User: The target is the PH domain of the Candida albicans serine/threonine-protein kinase CLA4.

Target sequence: SKRQSGWVHVKDDGIFTSFRWNKRFMVINDKTLNFYKQEPYSSDGNSNSNTPDLSFPLYLINNINLKPNSGYSKTSQSFEIVPKNNNKSILISVKTNNDYLDWLDAFTTKCP

Starting minibinder: EPLLSKAGRRSFFRYLNREMAIKARAIARSVAANYGGEEADRVYEERMVELPRELIDILVRNAPRLGLKVSN

Modelled complex:
């Protein structure tokens, strides 16, 4: 399958709240990785849903670290998006292992 | 470990997704055959705990071939 968007839990030390997983709608396209508090382009036409909390160019991703022993819940796993240079990484955890695999497939396809 | 081609990496993820679906379906059928109600839900969740770990372990062992790293 070809994953492009979905609800995820995210964690980092400076972009979101420390020590907590925050639920965000994540969207990956050919150029950027975007995180939203609500689904963008909802049927209610709310223009705030079109402004991501974080927008990150894919070409600035250095590597992805699998973290199989951590996640937002006991049964979940996470992966870490490590940017180039010394920018802060982003931890991502998803509800199901099927989604975990789908997202990793998408990242390995769209990132160099 | 040499890096797989992009097609190879996609095939590897397809394999894992197929294995996940097959195993989850087998667990669901077994639980439905042997349990009911809240007990069936509990047993299903219990058996699904080890299924995710097995496939994640396969993913982790093959991470360099997929262009991925592993960290604690």
């Amino acid at each position: 399958s070809k994953r492009q968007s979905g609800w995820v839990h995210v964690k980092d030390d400076g972009i979101f709240t420390s020590f907590r997983w925050n639920k965000r709608f994540m969207v990956i396209n050919d150029k950027t990785l975007n995180f939203y508090k609500q689904e963008p382009y909802s049927s209610d036409g709310n223009s705030n849903s079109n402004t991501p909390d974080l927008s990150f160019p894919l070409y600035l991703i250095n590597n992805i670290n699998l973290k199989p022993n951590s996640g937002y819940s006991k049964t979940s796993q996470s992966f870490e998006i490590v940017p180039k240079n010394n920018n802060k990484s982003i931890l991502i955890s998803v509800k199901t292992n099927n989604d975990y695999l789908d997202w990793l497939d998408a990242f390995t396809t769209k990132c160099p | 470990e040499p890096l797989l081609s992009k097609a190879g990496r996609r095939s590897f993820f397809r394999y894992l997704n197929r294995e996940m679906a097959i195993k989850a379906r087998a667990i669901a059928r077994s639980v439905a055959a042997n349990y009911g109600g809240e007990e069936a839900d509990r047993v299903y969740e219990e058996r699904m705990v080890e299924l995710p770990r097995e496939l994640i372990d396969i993913l982790v062992r093959n991470a360099p071939r997929l262009g991925l790293k592993v960290s604690n």

All structures and binding effects here are computed predictions, not experimental measurements.

Evaluate the binder swaps R10H and P52N together: better binder, worse binder, or equivalent?

Advisor: A better binder, by prediction, so this design becomes the template for further swaps. In helix 1, R10 only grazes target D105 and T109, whereas H10 rests against D105 and hydrogen-bonds to it. In helix 2, N52 has less contact with target N97 than the proline does. Since the swaps come together, neither can take the credit alone.

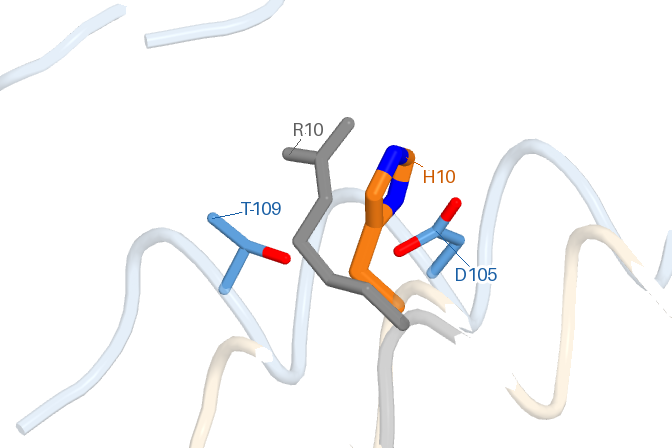
R10H near target D105 and T109, with the old side chain gray, the new one orange and target residues blue. Only one of the repeated predictions is pictured each time, with dashes for its possible hydrogen bonds; a bond that most other predictions lack is treated as absent in the text.

User: Does the F13N and N17T design hold the target more tightly?

Advisor: Seemingly not; its predicted grip loosens greatly. In helix 1, F13 lies across target L101, L104, D105 and T108, while N13 hydrogen-bonds to T108 but leaves both leucines. T17 gives up hydrogen bonds to target N98 and D102. Either loss could matter.

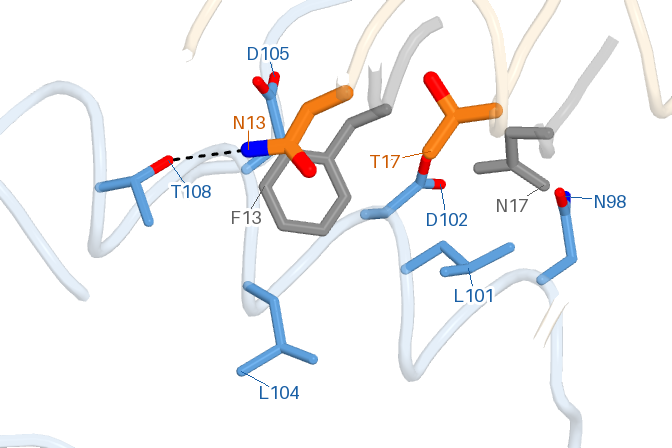
F13N and N17T with target N98, L101, D102, L104, D105 and T108.

User: Does binding survive K6P and K69R intact?

Advisor: Yes, predicted binding is intact, and the template stays. P6 loses the lysine's hydrogen bonds to the backbone of target T109 and C111, which therefore seem dispensable. In the binder's loop, R69 keeps the contacts of K69.

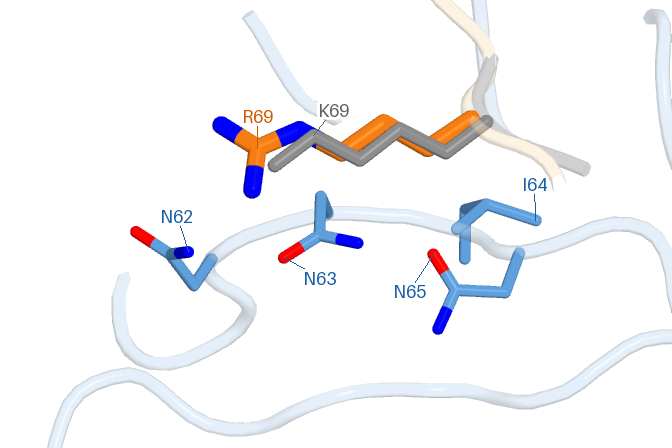
K69R beside target N63, I64 and N65.

User: True or false: L55W makes a weaker binder.

Advisor: False; predicted binding barely shifts, and the swap is not kept. L55 in helix 2 touches target L101, while the tryptophan finds no steady partner, so that contact appears nonessential.

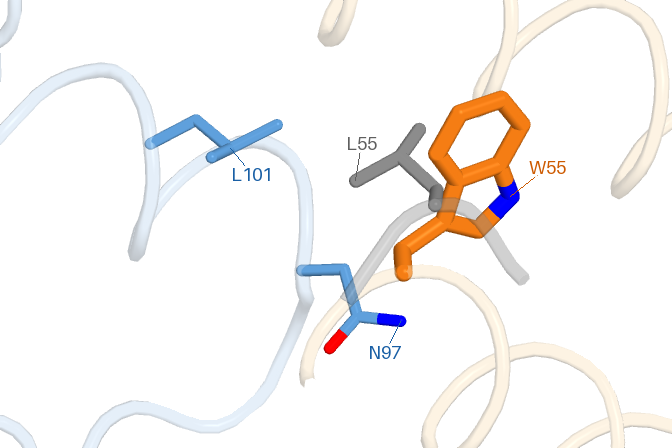
L55W with target N97 and L101.

User: Classify H10D with N72D as affinity-enhancing, affinity-reducing, or neutral.

Advisor: Affinity-reducing, as computed. D10 forms a salt bridge with target K2, but replaces the hydrogen bond to target D105 with a close approach of negative charges. Repulsion is a plausible cause, though D72 also loses the binder tail's faint contact with target K67 and P68.

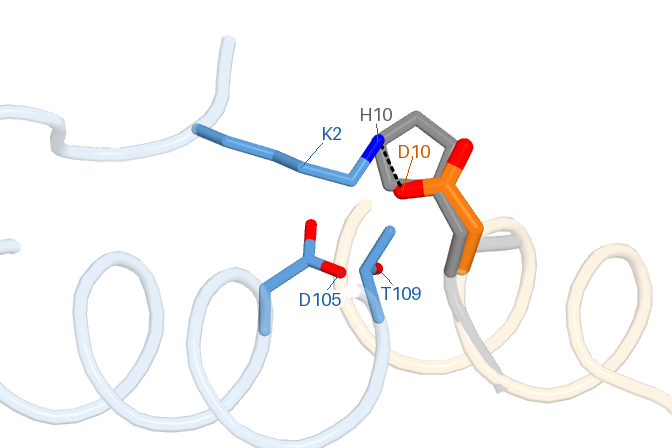
H10D with target K2, D105 and T109.

User: Evaluate K69R alone: better, worse, or equivalent?

Advisor: Equivalent in the model, so K69 stays. Both residues lean on target N63 and form backbone-to-backbone hydrogen bonds with target I64 and L66.

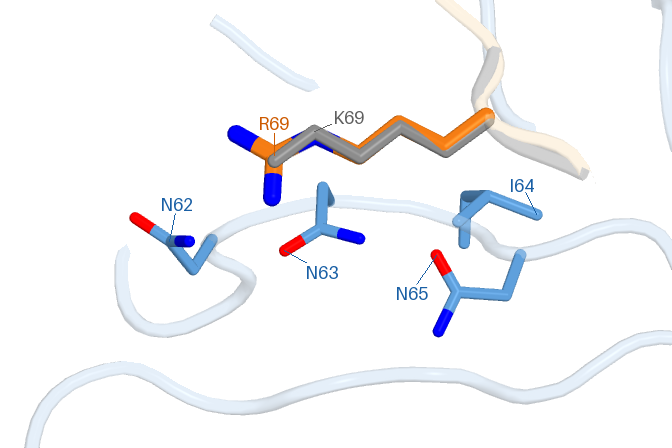
K69R alongside target N62 through N65.

User: Does the K69I design hold on more tightly?

Advisor: Seemingly not; its predicted grip stays similar, and the template is unchanged. I69 touches target N63 and N65 and keeps the backbone pairing with the target's strand. The backbone probably matters more here than the charge.

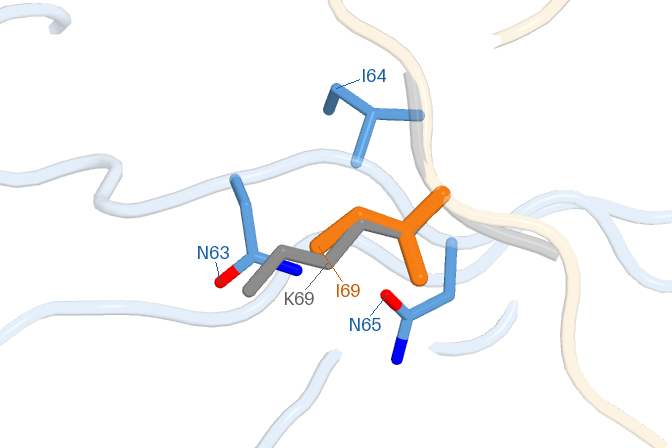
K69I with target N63, I64 and N65.

User: Does binding survive L68E intact?

Advisor: No, it is predicted to weaken sharply. In the binder's loop, L68 nestles against target I64, L66 and T108. The glutamate design cannot be placed reliably, so its contacts are unknown, but burying a charge in this largely nonpolar patch is likely costly.

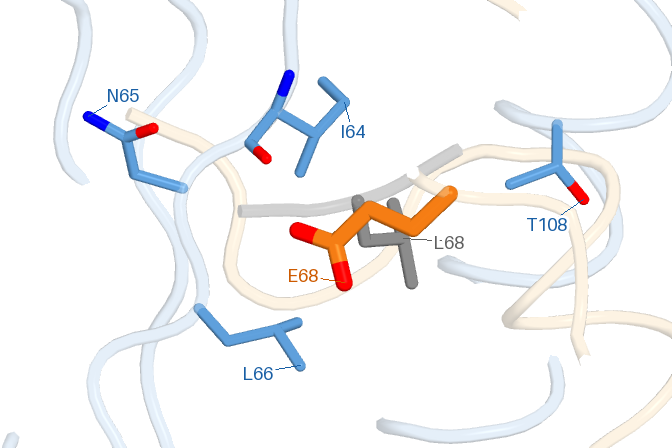
L68E laid onto the template's pose, with target I64, N65, L66 and T108.

User: True or false: L68Q makes a weaker binder.

Advisor: True, it is predicted to be far weaker, again without a trustworthy bound arrangement. Glutamine is uncharged, so charge alone cannot explain both results. The patch seems to need a hydrophobic side chain.

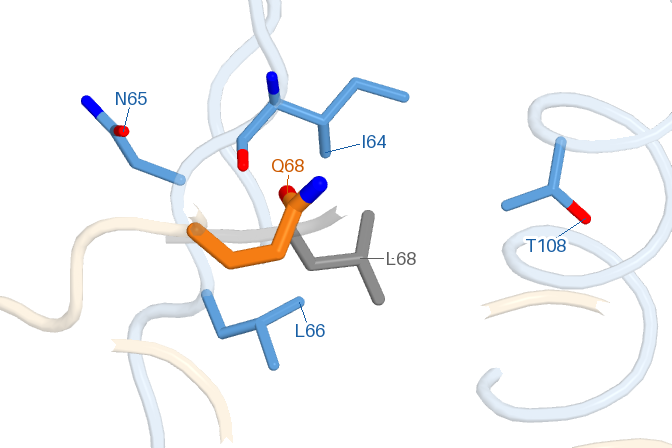
L68Q with target I64, N65, L66 and T108.

User: Classify F13M with L59R: enhancing, reducing, or neutral?

Advisor: Strongly affinity-reducing, by prediction. L59 in helix 2 sits against target L66, Y100 and L101. R59 hydrogen-bonds to target Q77 and Y100 but leaves L101, while M13 loses target L101 and T108. The new polar bonds may not repay lost hydrophobic contact and a charge among nonpolar groups, though neither swap is isolated.

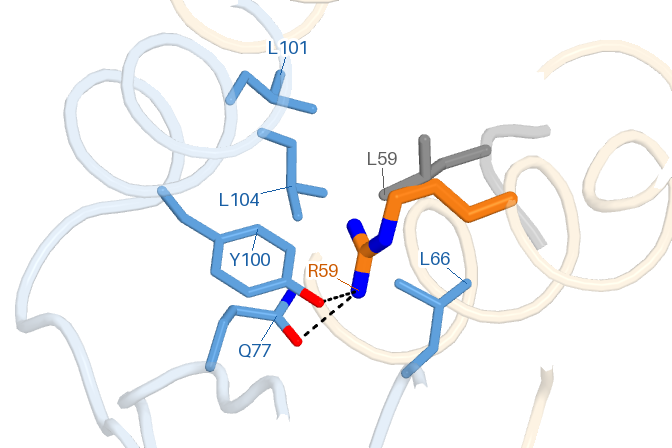
L59R among target L66, Q77, Y100, L101 and L104.

User: Evaluate I56K with L66G: better, worse, or equivalent?

Advisor: A far worse binder in the model, with no dependable placement on the target. I56 in helix 2 contacts target Q77, N97 and Y100, while the binder's own L66 only brushes target T108. Lysine may fit poorly, or glycine may destabilize the helix; this design cannot distinguish the two.

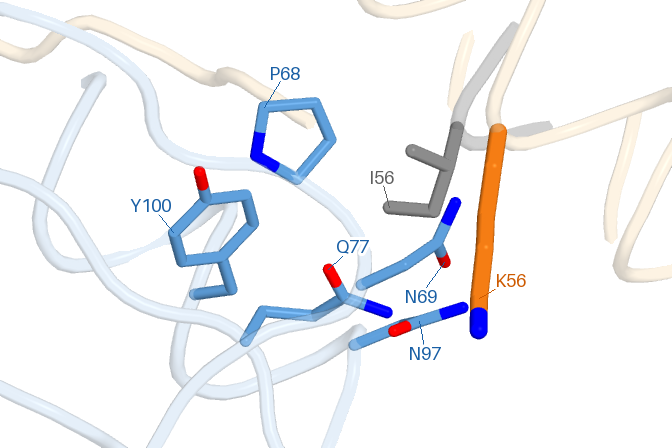
I56K laid onto the template's pose, with target P68, Q77, N97 and Y100.

User: Does the I56T design hold on more tightly?

Advisor: Seemingly yes; predicted binding improves, and this becomes the template, carrying H10, N52 and T56. The threonine touches target P68 instead of Q77, N97 and Y100. Elsewhere, binder N17 gains hydrogen bonds to target N98, and binder M20 meets target N97. A smaller, uncharged residue may let the helices settle better.

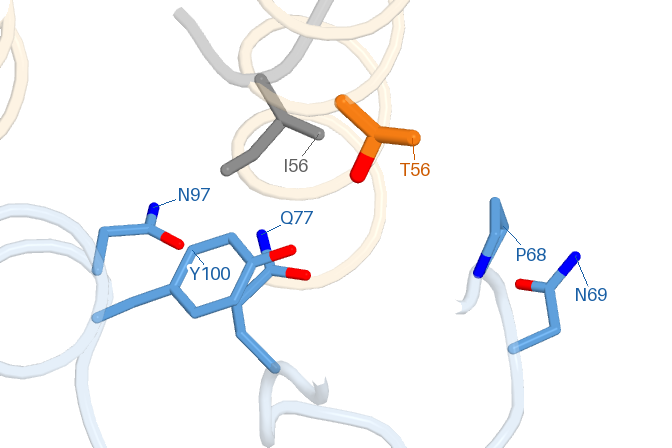
I56T with target P68, Q77, N97 and Y100.

User: Does binding survive the reversal H10R intact?

Advisor: Yes, intact as modelled, and H10 stays in the template. Arginine loses the hydrogen bond to target D105 and only skims the surface. This hints that P52N drives the earlier gain, although the background now includes T56.

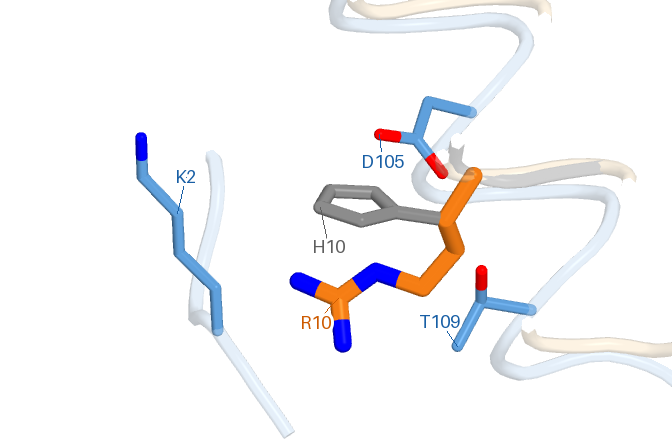
H10R with target K2, D105 and T109.

User: True or false: L59F with L68Q makes a weaker binder.

Advisor: True, predicted binding falls steeply. F59 keeps hydrophobic company with target L66, L101 and L104, but Q68 retains none of the leucine's hold on target I64, L66, L104 and T108. Given its earlier result alone, L68Q could explain the drop, leaving the effect of L59F unknown.

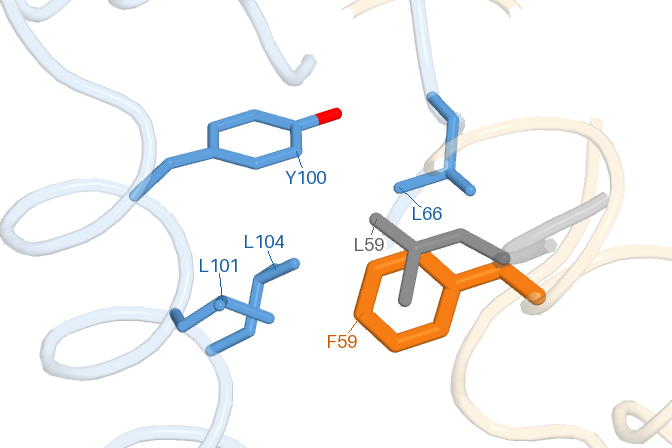
L59F among target L66, Y100, L101 and L104.

User: Classify V49D: enhancing, reducing, or neutral?

Advisor: Affinity-reducing, by prediction. At this helix 2 position, both side chains rest against target K74, and the aspartate forms no salt bridge with it. Binder M20 and L59 lose contact with target N97 and L66 respectively, but the contacts give no clear cause.

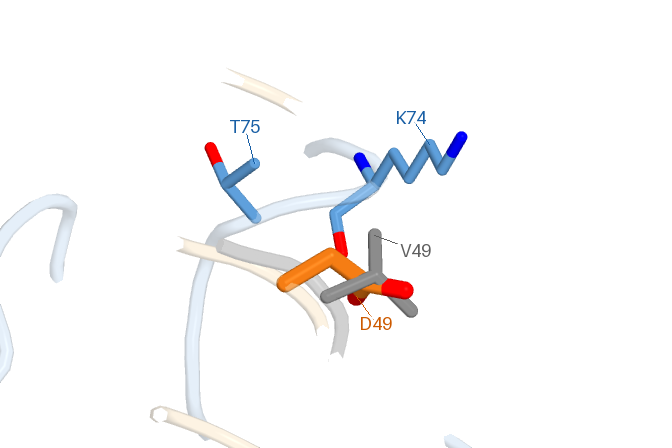
V49D beside target K74 and T75.

User: Evaluate F13L: better, worse, or equivalent?

Advisor: Equivalent as computed, so F13 stays. Leucine keeps target L104 and D105 while losing L101 and T108. A smaller hydrophobic side chain apparently serves as well as the ring.

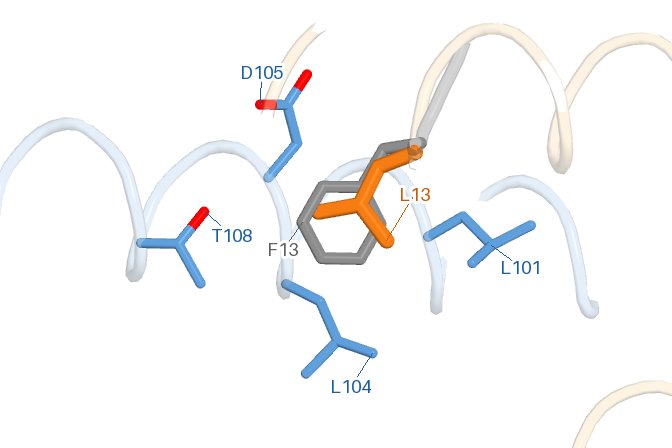
F13L with target L101, L104, D105 and T108.

User: Does the L51I and L68V design hold on more tightly?

Advisor: Seemingly not; its predicted grip is similar, and neither swap is kept. Binder position 51, in helix 2, hardly reaches target N97 either way. V68 loses target L104 and T108 but still covers I64 and L66, suggesting that hydrophobic contact with the strand is what counts.

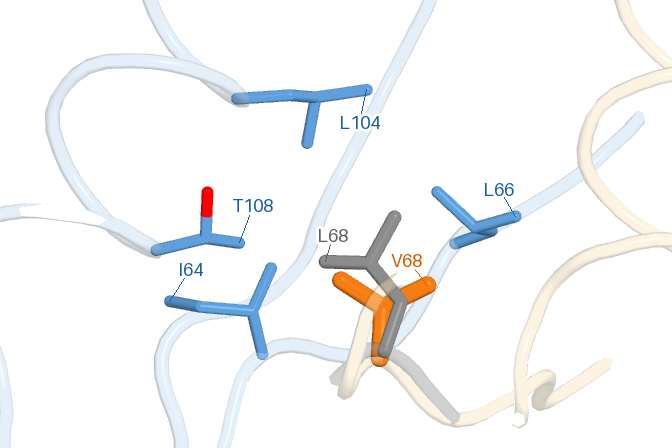
L68V with target I64, L66, L104 and T108.

User: Does binding survive N17F and K69E intact?

Advisor: Yes, predicted binding holds level, and the template stands. F17 trades the asparagine's side-chain hydrogen bonds for surface contact with target N98, L101 and D102. Binder R14 gains salt bridges to target D102 and D105, which may compensate. E69 keeps the backbone pairing despite its reversed charge and hydrogen-bonds to target N63.

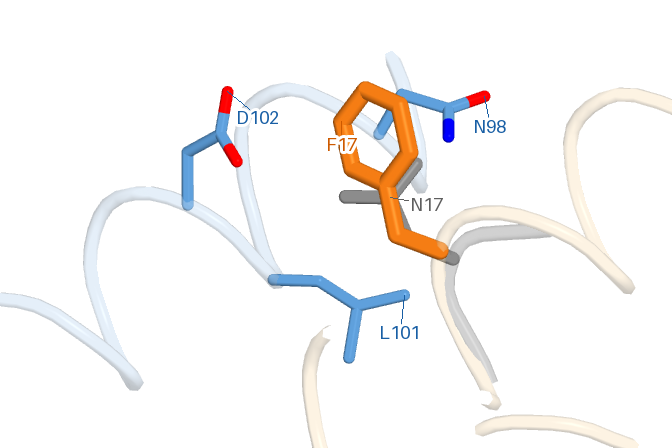
N17F with target N98, L101 and D102.

User: True or false: R9M with V49A makes a weaker binder.

Advisor: False; computed binding barely moves, and neither swap is carried forward. In helix 1, M9 loses the arginine's hydrogen bond to the backbone of target T108, while A49 has only slight contact with target K74 and T75. Neither original contact seems essential.

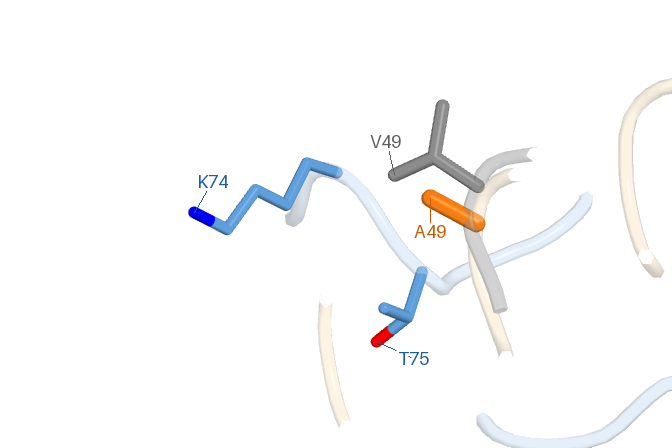
V49A beside target K74 and T75.

User: Which design is best overall?

Advisor: The template carrying R10H, P52N and I56T. It is predicted to bind far better than the start, with a confidently modelled interface.

Its sequence: EPLLSKAGRHSFFRYLNREMAIKARAIARSVAANYGGEEADRVYEERMVELNRELTDILVRNAPRLGLKVSN

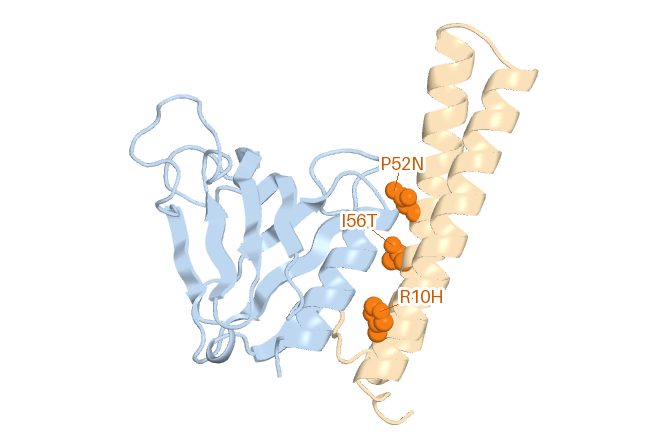
The whole complex, with the target pale blue, the binder pale orange and the side chains from R10H, P52N and I56T as orange spheres.

User: What does this target want from a binder?

Advisor: The predictions favor hydrophobic cover over target I64 and L66 on the strand and Y100, L101 and L104 on the helix, supplied mainly by binder positions 13, 59 and 68. The clearest case is 68, where leucine or valine serves and glutamate or glutamine is very costly. Position 13 accepts phenylalanine or leucine, and leucine is the supported choice at 59. The binder's loop also pairs with the target's strand through the backbones of K69 and S71, and the side chain at 69 can vary widely.

Around this core, the predictions favor a small threonine at binder position 56 and probably asparagine at 52, which in the best design hydrogen-bonds to target T75, Q77 and N97. Binder positions 6, 9, 17, 51 and 55 each tolerate some change.

Besides polar residues at binder position 68, they argue against aspartate at 49. With less certainty, because these swaps come paired with others, they also disfavor aspartate at 10, asparagine at 13 and positive charge at 56 or 59.